Side-chain swaps in a nanobody against a CSD domain-containing protein

The target is a CSD domain-containing protein, modelled with this sequence: MQQGTVKWFNAKKGYGFISDAEGNDVFVHFSALNMDGFKELKDGESVEFEVVQGEKGPQAANVNRIS

The binder, a nanobody numbered sequentially along its chain, starts from this sequence: EVQLVESGGGVVQPGGSLRLSCAASGFTDSDIENYWYRQAAGIERELIASIAWGGKISYVDSVKGRFTISRDNSENTMYLQMNSLRAEDTGLYYCAKALLRRDPDGPGKYSITEVWGQGTLVTVSS

This is the structural model for those sequences.
């Protein structure tokens, strides 16, 4: 897993981007979030995550808030 | 650019069926999610069915068991099969896509563009 910062997340639409340590954008969908209750992120939150490569580019998996 | 065109709307009796189509043009290979929305007069647009990034299909409770979202192998055409139509299903039906695009600001930068069709009218009336 790597660490990053939530660039933005739109809770209505259920997706956004995480900035990794190198400043690259990583797409995140709410289904990748590991949390109870409503699955959302807040802009600027610290998270840990994995990157998986798909045909449409990199995306986040197994996303956890860092508390 | 990507354009979406809905078709298949019309006037049907309660209990009837319609199949809506959403044809995409303009070479999209970066779609993240695919949606059907509907909007009745005076009401905010409502998400009713979706196909998520991983292929998971979701429906709002009011259409479960009656509507089926699908797409063909080309991924250029998405469908909404609507069965057992009711008066409350009357409205303007939109397809929409969220597209992941490489940002021109350089490598490692991405953005999301939403594209919408113009809508197709469904009227359920006796």
């Amino acid at each position: 897993m790597q660490q990053g910062t939530v660039k933005w997340f739109n809770a209505k639409k259920g997706y956004g981007f995480i900035s990794d340590a190198e400043g690259n954008d990583v797409f995140v969908h709410f289904s990748a979030l590991n949390m109870d209750g409503f699955k959302e992120l807040k802009d600027g939150e610290s998270v840990e995550f994995e990157v998986v490569q798909g045909e449409k580019g990199p995306q986040a998996a197994n996303v956890n808030r860092i508390s | 650019e990507v354009q979406l065109v809905e078709s298949g709307g019309g006037v049907v009796q309660p209990g009837g069926s319609l199949r809506l189509s959403c044809a995409a043009s303009g070479f999209t290979d970066s779609d993240i999610e695919n949606y059907w929305y509907r909007q009745a007069a005076g009401i905010e647009r409502e998400l009713i069915a979706s196909i998520a990034w991983g292929g998971k299909i979701s429906y709002v409770d009011s259409v479960k068991g009656r509507f089926t979202i699908s797409r063909d192998n080309s991924e250029n055409t998405m469908y909404l099969q609507m069965n057992s139509l009711r008066a409350e299903d009357t409205g303007l039906y939109y397809c929409a896509k969220a597209l992941l695009r490489r940002d021109p600001d350089g490598p490692g930068k991405y953005s999301i563009t939403e594209v919408w069709g113009q809508g197709t009218l469904v009227t359920v009336s006796s």

All structures and effects on binding described here are computed predictions, not measurements.

(1) It seems from the prediction that the mutant carrying Glu33→Asn in CDR1 and Tyr110→Lys in CDR3 binds less strongly than the starting design. Originally, binder Glu33 hydrogen-bonds to target His29, while binder Tyr110 rests against target Phe17, Asp25 and Pro58. The mutant cannot be placed reliably on the target, so its contacts are unknown. Trading a ring for a flexible, charged chain beside target Phe17 is plausibly costly, but either swap could be responsible.

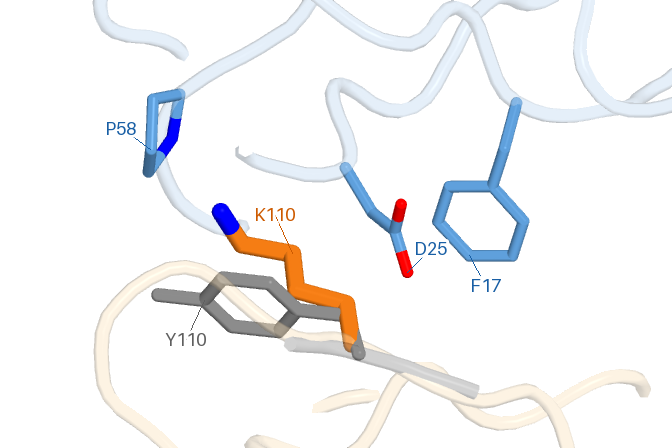
Tyr110→Lys, with the old side chain in gray, the new one in orange, and target Phe17, Asp25 and Pro58 in blue. The close-ups each come from a single predicted structure, whose polar contacts are dashed; the text counts only contacts that most of the models share.

(2) The Glu114→Arg mutant, altered in CDR3, is expected to show weaker binding than the starting design. Binder Glu114 forms a salt bridge with target Lys13 and a hydrogen bond with target Tyr15. No dependable binding arrangement emerges with arginine, but the likely difficulty is a positive charge facing the target's lysine.

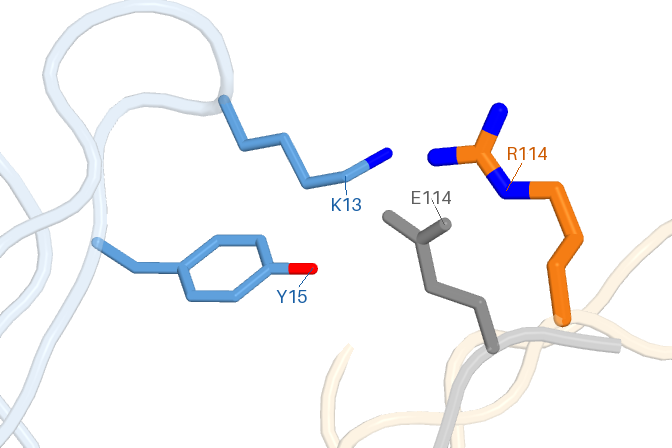
Glu114→Arg beside target Lys13 and Tyr15.

(3) Probably, Asp31→Ser in CDR1 together with Ala98→Gly in CDR3 leaves the modelled binder holding the target less tightly. In the starting design, binder Asp31 engages target Lys56 through a salt bridge and a backbone hydrogen bond, and binder Ala98 lies against target Tyr15. The mutant's placement is uncertain. Serine lacks the charge and glycine the methyl group, and these losses cannot be weighed separately here.

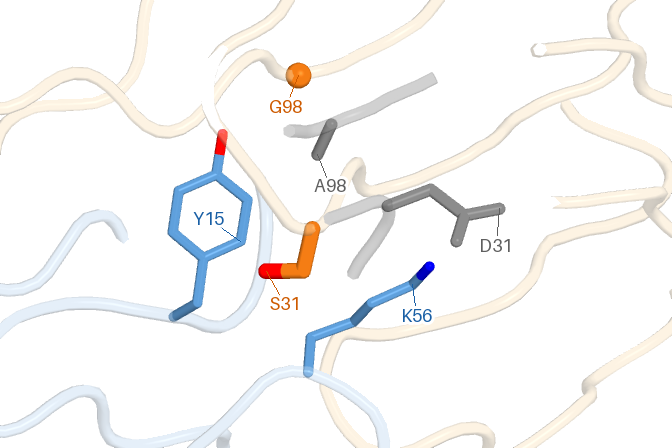
Asp31→Ser and Ala98→Gly with target Tyr15 and Lys56.

(4) What Tyr110→Phe and Ser111→Val in CDR3 do to predicted binding is leave it about as it is, so the starting design is retained. The phenylalanine still meets target Phe17 and Asp25 and keeps the backbone hydrogen bond to the latter, though contact with target Pro58 lapses. Binder residue 111 only grazes target Phe17 in either form. Elsewhere, binder Ile32 gains contact with target Tyr15, and binder Glu33 loses its hydrogen bond to target His29. The tyrosine hydroxyl appears dispensable in this pairing.

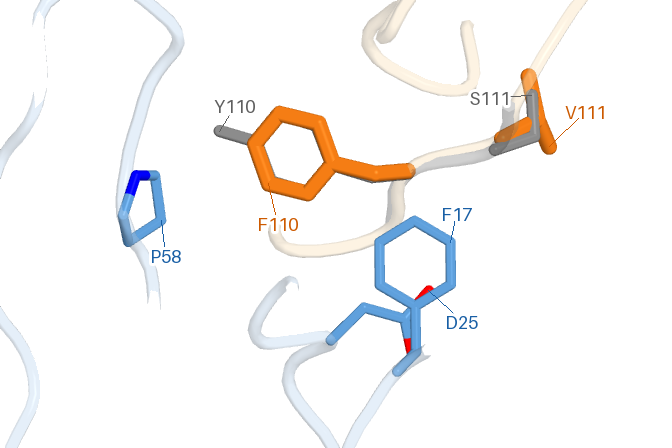
Tyr110→Phe and Ser111→Val with target Phe17, Asp25 and Pro58.

(5) Computed affinity following Asp29→Ser and Asp31→Thr in CDR1, with the starting design as reference, is roughly maintained, and neither swap is kept. Binder Asp29 only brushes target Lys56, whereas binder Asp31 forms a salt bridge with it that threonine cannot make. The bridge may therefore matter little, although the lack of a trustworthy structure for this mutant makes that reading tentative.

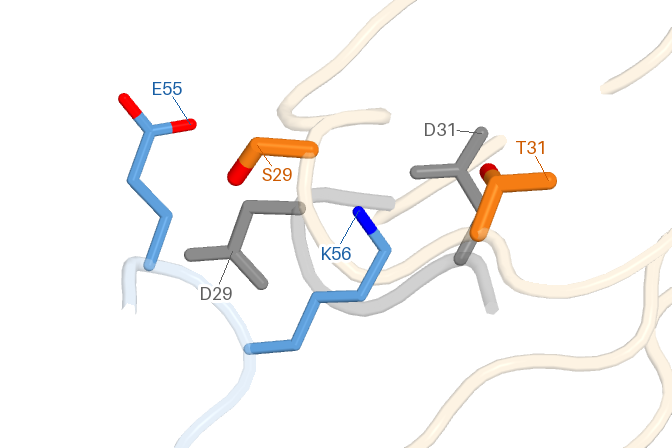
Asp29→Ser and Asp31→Thr near target Glu55 and Lys56.

(6) It seems that the Ser58→Arg mutant, altered in CDR2, binds far more strongly in the prediction than the starting design, and it becomes the best design so far. Serine has no lasting contact with the target. Arginine reaches target Phe30 and Phe38 and hydrogen-bonds to the backbone of target Ala11. Its long chain and flat, charged tip probably suit a site offering both aromatic rings and backbone carbonyls. The wider interface also adjusts: binder Asp29 gains a backbone hydrogen bond to target Lys56, binder Tyr35 bonds to the backbone of target Lys13, and binder Ile32 meets target Tyr15, while binder Trp53 leaves target Phe27 and Gln59.

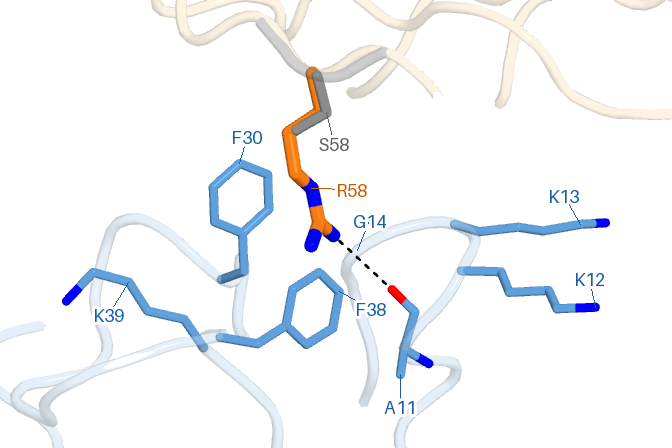
Ser58→Arg, with the old binder laid onto the new pose, near target Ala11, Phe30 and Phe38.

(7) The Asp31→Thr mutant is expected to show binding on par with the best design so far, and is not carried forward. The salt bridge and backbone hydrogen bond to target Lys56 give way to a glancing touch. Their loss appears cheap, perhaps because water competes well for these polar groups.

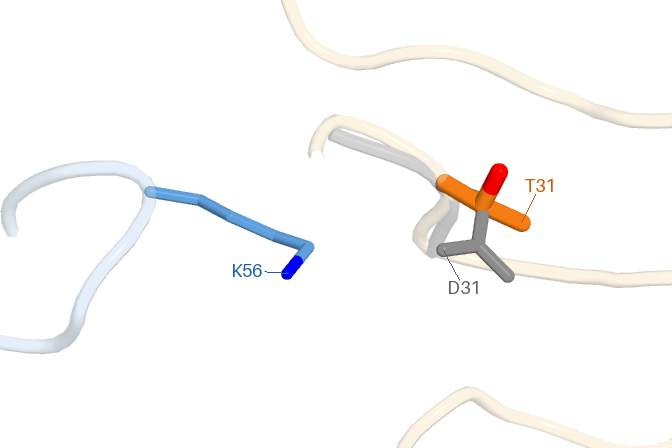
Asp31→Thr beside target Lys56.

(8) Probably, the binder swaps Lys56→Val in CDR2 and Gly106→Arg in CDR3 leave the modelled complex more tightly bound, and both are kept. The lysine lies against target Phe30 and Ser31; valine preserves these contacts and adds target His29. Binder Arg58 also gains a hydrogen bond to the backbone of target Lys12. Binder residue 106 has no persistent target contact before or after. The fit of a compact nonpolar side chain beside the target's rings is thus the more visible explanation, but neither swap is tested alone.

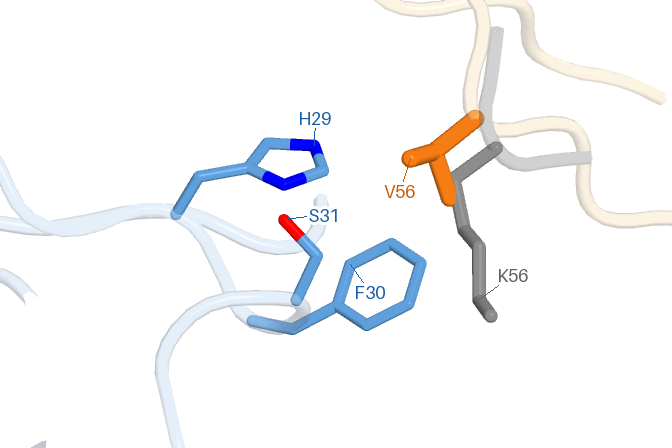
Binder Lys56→Val with target His29, Phe30 and Ser31.

(9) Predicted affinity following Arg58→Glu, with the best design so far as reference, decreases. Glutamate still touches target Phe30 but loses target Phe38 and the hydrogen bonds to the backbone of target Ala11 and Lys12. A carboxylate cannot donate to backbone carbonyls and is poorly suited to aromatic faces, which probably explains the decline. New contacts elsewhere, including a hydrogen bond from binder Tyr37 to target Lys13, do not compensate.

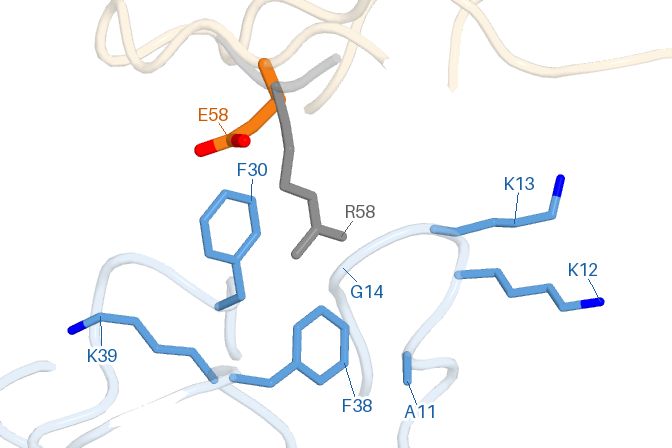
Arg58→Glu with target Ala11, Lys12, Phe30 and Phe38.

(10) What Asp29→Ser combined with Arg58→Glu does to computed binding is weaken it greatly. Glutamate now scarcely reaches even target Phe30, and serine only skims target Glu55 and Lys56, without the former backbone hydrogen bond. Binder Tyr35 also loses its bond to the backbone of target Lys13. Since Asp29→Ser is tolerated in mutant 5, it may become costly mainly in combination with the glutamate.

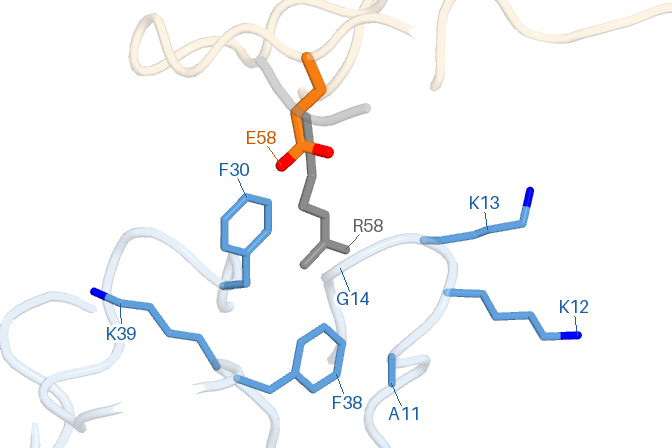
Arg58→Glu in the double mutant, with target Ala11, Lys12, Phe30 and Phe38.

(11) It seems from the prediction that the mutant carrying Ala52→Ser and Trp53→Asp in CDR2 binds more strongly than the best design so far, which it replaces. Binder residue 52 sits against target His29 either way. The tryptophan leans on target Glu55 and Lys56, whereas aspartate forms a salt bridge with that lysine, suggesting that charge serves better here than bulk. Binder Tyr110 gains contact with target Gly57, while some contacts lapse, including the backbone hydrogen bond from binder Asp29 to target Lys56.

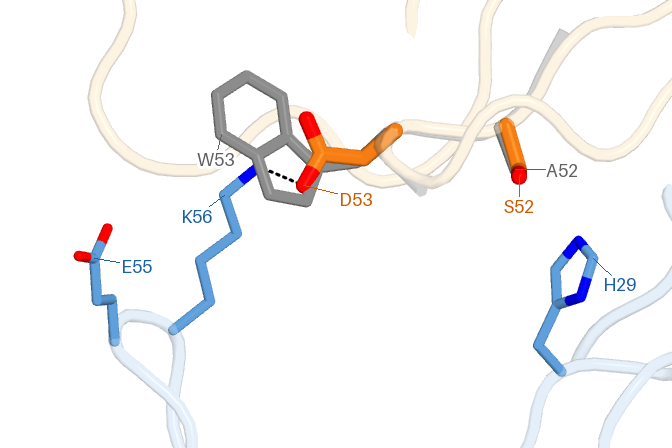
Ala52→Ser and Trp53→Asp with target His29, Glu55 and Lys56.

(12) The Tyr110→Asn mutant is expected to show weaker binding than the best design so far. Asparagine still touches target Phe17 and hydrogen-bonds to the backbone of target Asp25, but gives up the ring's close fit against target Asp25, Gly57 and Pro58. Taken with the tolerated phenylalanine and the unfavorable lysine-containing mutant, this suggests that the site prefers a broad aromatic surface.

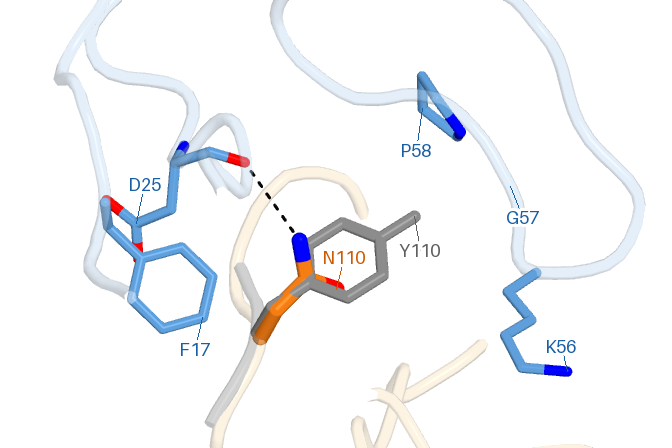
Tyr110→Asn with target Phe17, Asp25, Gly57 and Pro58.

(13) Probably, Gly54→Asn in CDR2 leaves the modelled binder holding the target about as tightly, and glycine is retained. Neither residue makes sustained contact with the target, so the added amide apparently has no partner there.

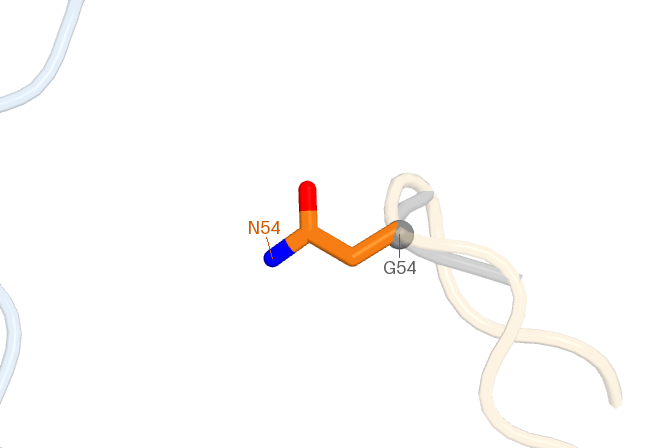
Gly54→Asn, with no target residue close enough to be drawn.

(14) What Ser52→Ala does to predicted binding is leave it essentially unchanged, and serine stays. Both small side chains rest against target His29. Because this reversal undoes one swap of mutant 11 at no evident cost, it points to Trp53→Asp as the source of that gain.

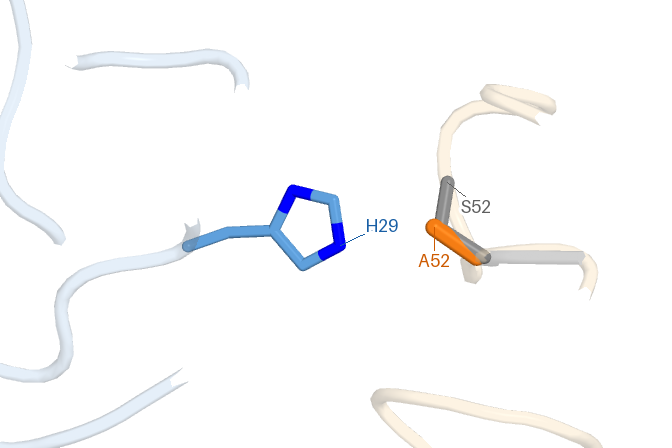
Ser52→Ala beside target His29.

(15) Computed affinity following Asp31→Glu in CDR1 and Pro107→Ser in CDR3, relative to the best design so far, is about maintained, and neither swap is adopted. Binder residue 31 keeps its hydrogen bond to target Lys56, made through its own backbone and thus available to glutamate too. Binder residue 107 remains at the fringe of target Asn24.

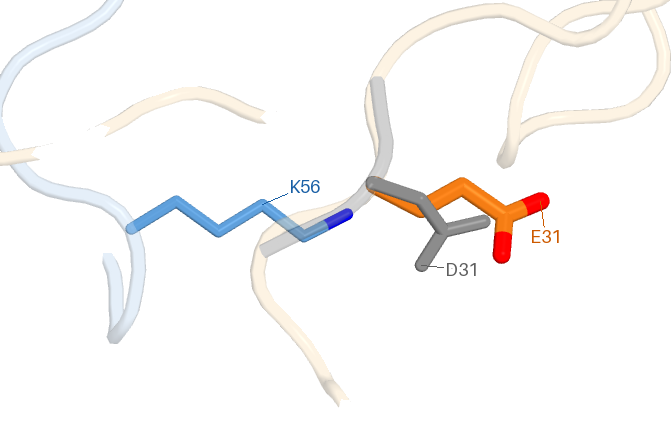
Asp31→Glu beside target Lys56.

(16) It seems that the mutant carrying Ser30→Phe in CDR1 and Arg58→Lys binds less strongly in the prediction than the best design so far. Binder residue 30 hardly meets target Lys56 in either form. The new lysine keeps contact with target Phe30 but loses target Phe38 and the backbone of target Ala11 and Lys12. Positive charge alone therefore seems insufficient to replace arginine's flat hydrogen-bonding group, although a cost from Ser30→Phe cannot be excluded.

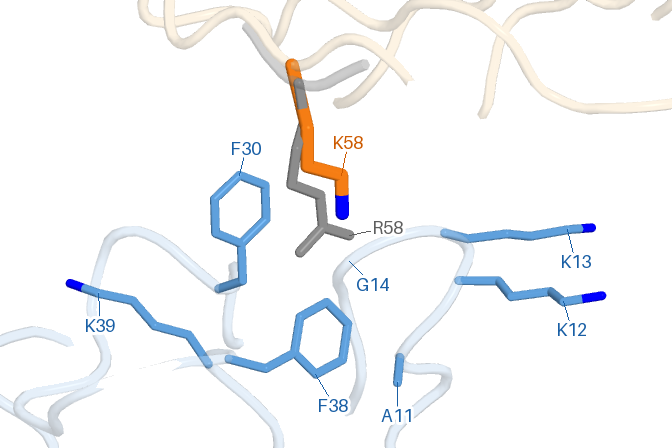
Arg58→Lys with target Ala11, Lys12, Phe30 and Phe38.

(17) The mutant with Ser52→Gly and Ala98→Pro is expected to show weaker binding than the best design so far. Glycine retains only a faint touch on target His29, while proline meets target Tyr15 as alanine does. Neighboring contacts rearrange: binder Ile32 leaves target Tyr15 and Phe27, and binder Tyr35 picks up target Tyr15 and His29. Both swaps alter backbone flexibility and could reshape the loops, so neither can be singled out.

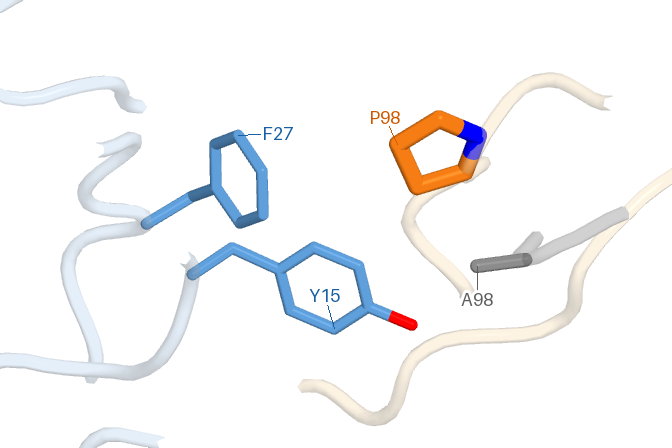
Ala98→Pro with target Tyr15 and Phe27.

(18) Probably, Gly108→Leu in CDR3 leaves the modelled binder holding the target less tightly. The main-chain hydrogen bond with target Asp25 survives and leucine adds contact with target Asn24, but binder Tyr110 no longer lies against target Asp25. Glycine may allow a loop shape that seats the tyrosine better, though the contacts alone do not establish this.

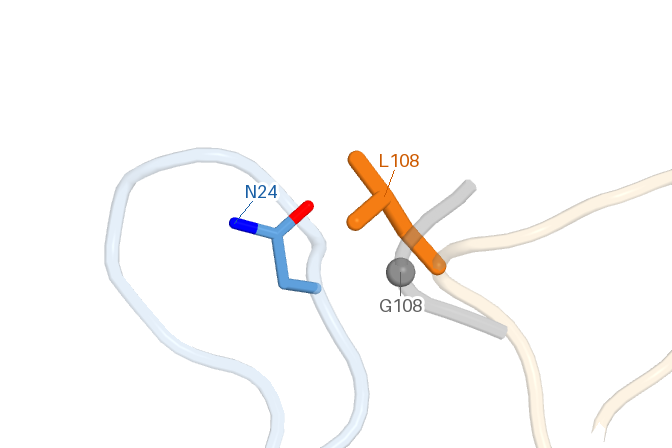
Gly108→Leu beside target Asn24.

The best design overall is mutant 11, which carries Ala52→Ser, Trp53→Asp, Lys56→Val, Ser58→Arg and Gly106→Arg. It is predicted to bind far more strongly than the starting design, and its interface is modelled with confidence. Its sequence is: EVQLVESGGGVVQPGGSLRLSCAASGFTDSDIENYWYRQAAGIERELIASISDGGVIRYVDSVKGRFTISRDNSENTMYLQMNSLRAEDTGLYYCAKALLRRDPDRPGKYSITEVWGQGTLVTVSS

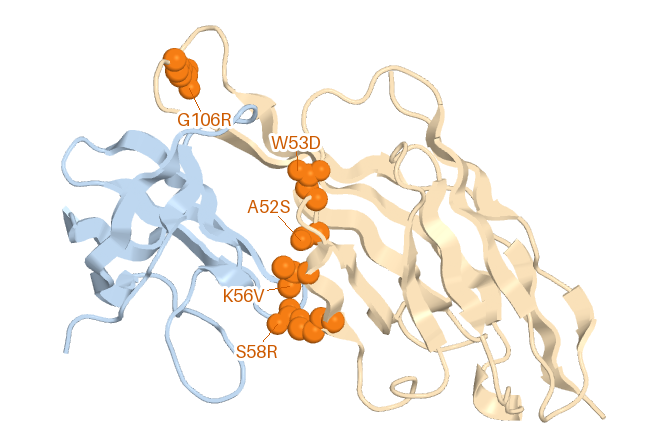
The final complex, with the target in pale blue, the binder in pale orange, and side chains that differ from the start as orange spheres.

Most clearly, the predictions favor arginine at binder position 58, where it spans target Phe30 and Phe38 and the backbone of target Ala11 and Lys12. Elsewhere in CDR2 they favor aspartate at 53, facing target Lys56, and accept either alanine or serine at 52. Valine at binder position 56 fits beside target His29 and Phe30, though its benefit is seen only together with binder Arg106.

In CDR3 the predictions favor an aromatic ring at 110 against target Phe17, glycine at 108 beside target Asp25, and glutamate at 114 opposite target Lys13. The binder's nonpolar Ile32, Ala98, Leu100 and Ile112 cover the target's aromatic surface of Trp8, Tyr15, Phe17 and Phe27, although only Ala98 among them is varied. Binder positions 31, 54, 107 and 111 appear more permissive. The predictions argue against glutamate at binder position 58, a small polar residue at 110, bulk at 108 and charge reversal at 114. On the weaker evidence of paired swaps, they also disfavor lysine at 58 or 110, glycine at 52, and glycine or proline at 98.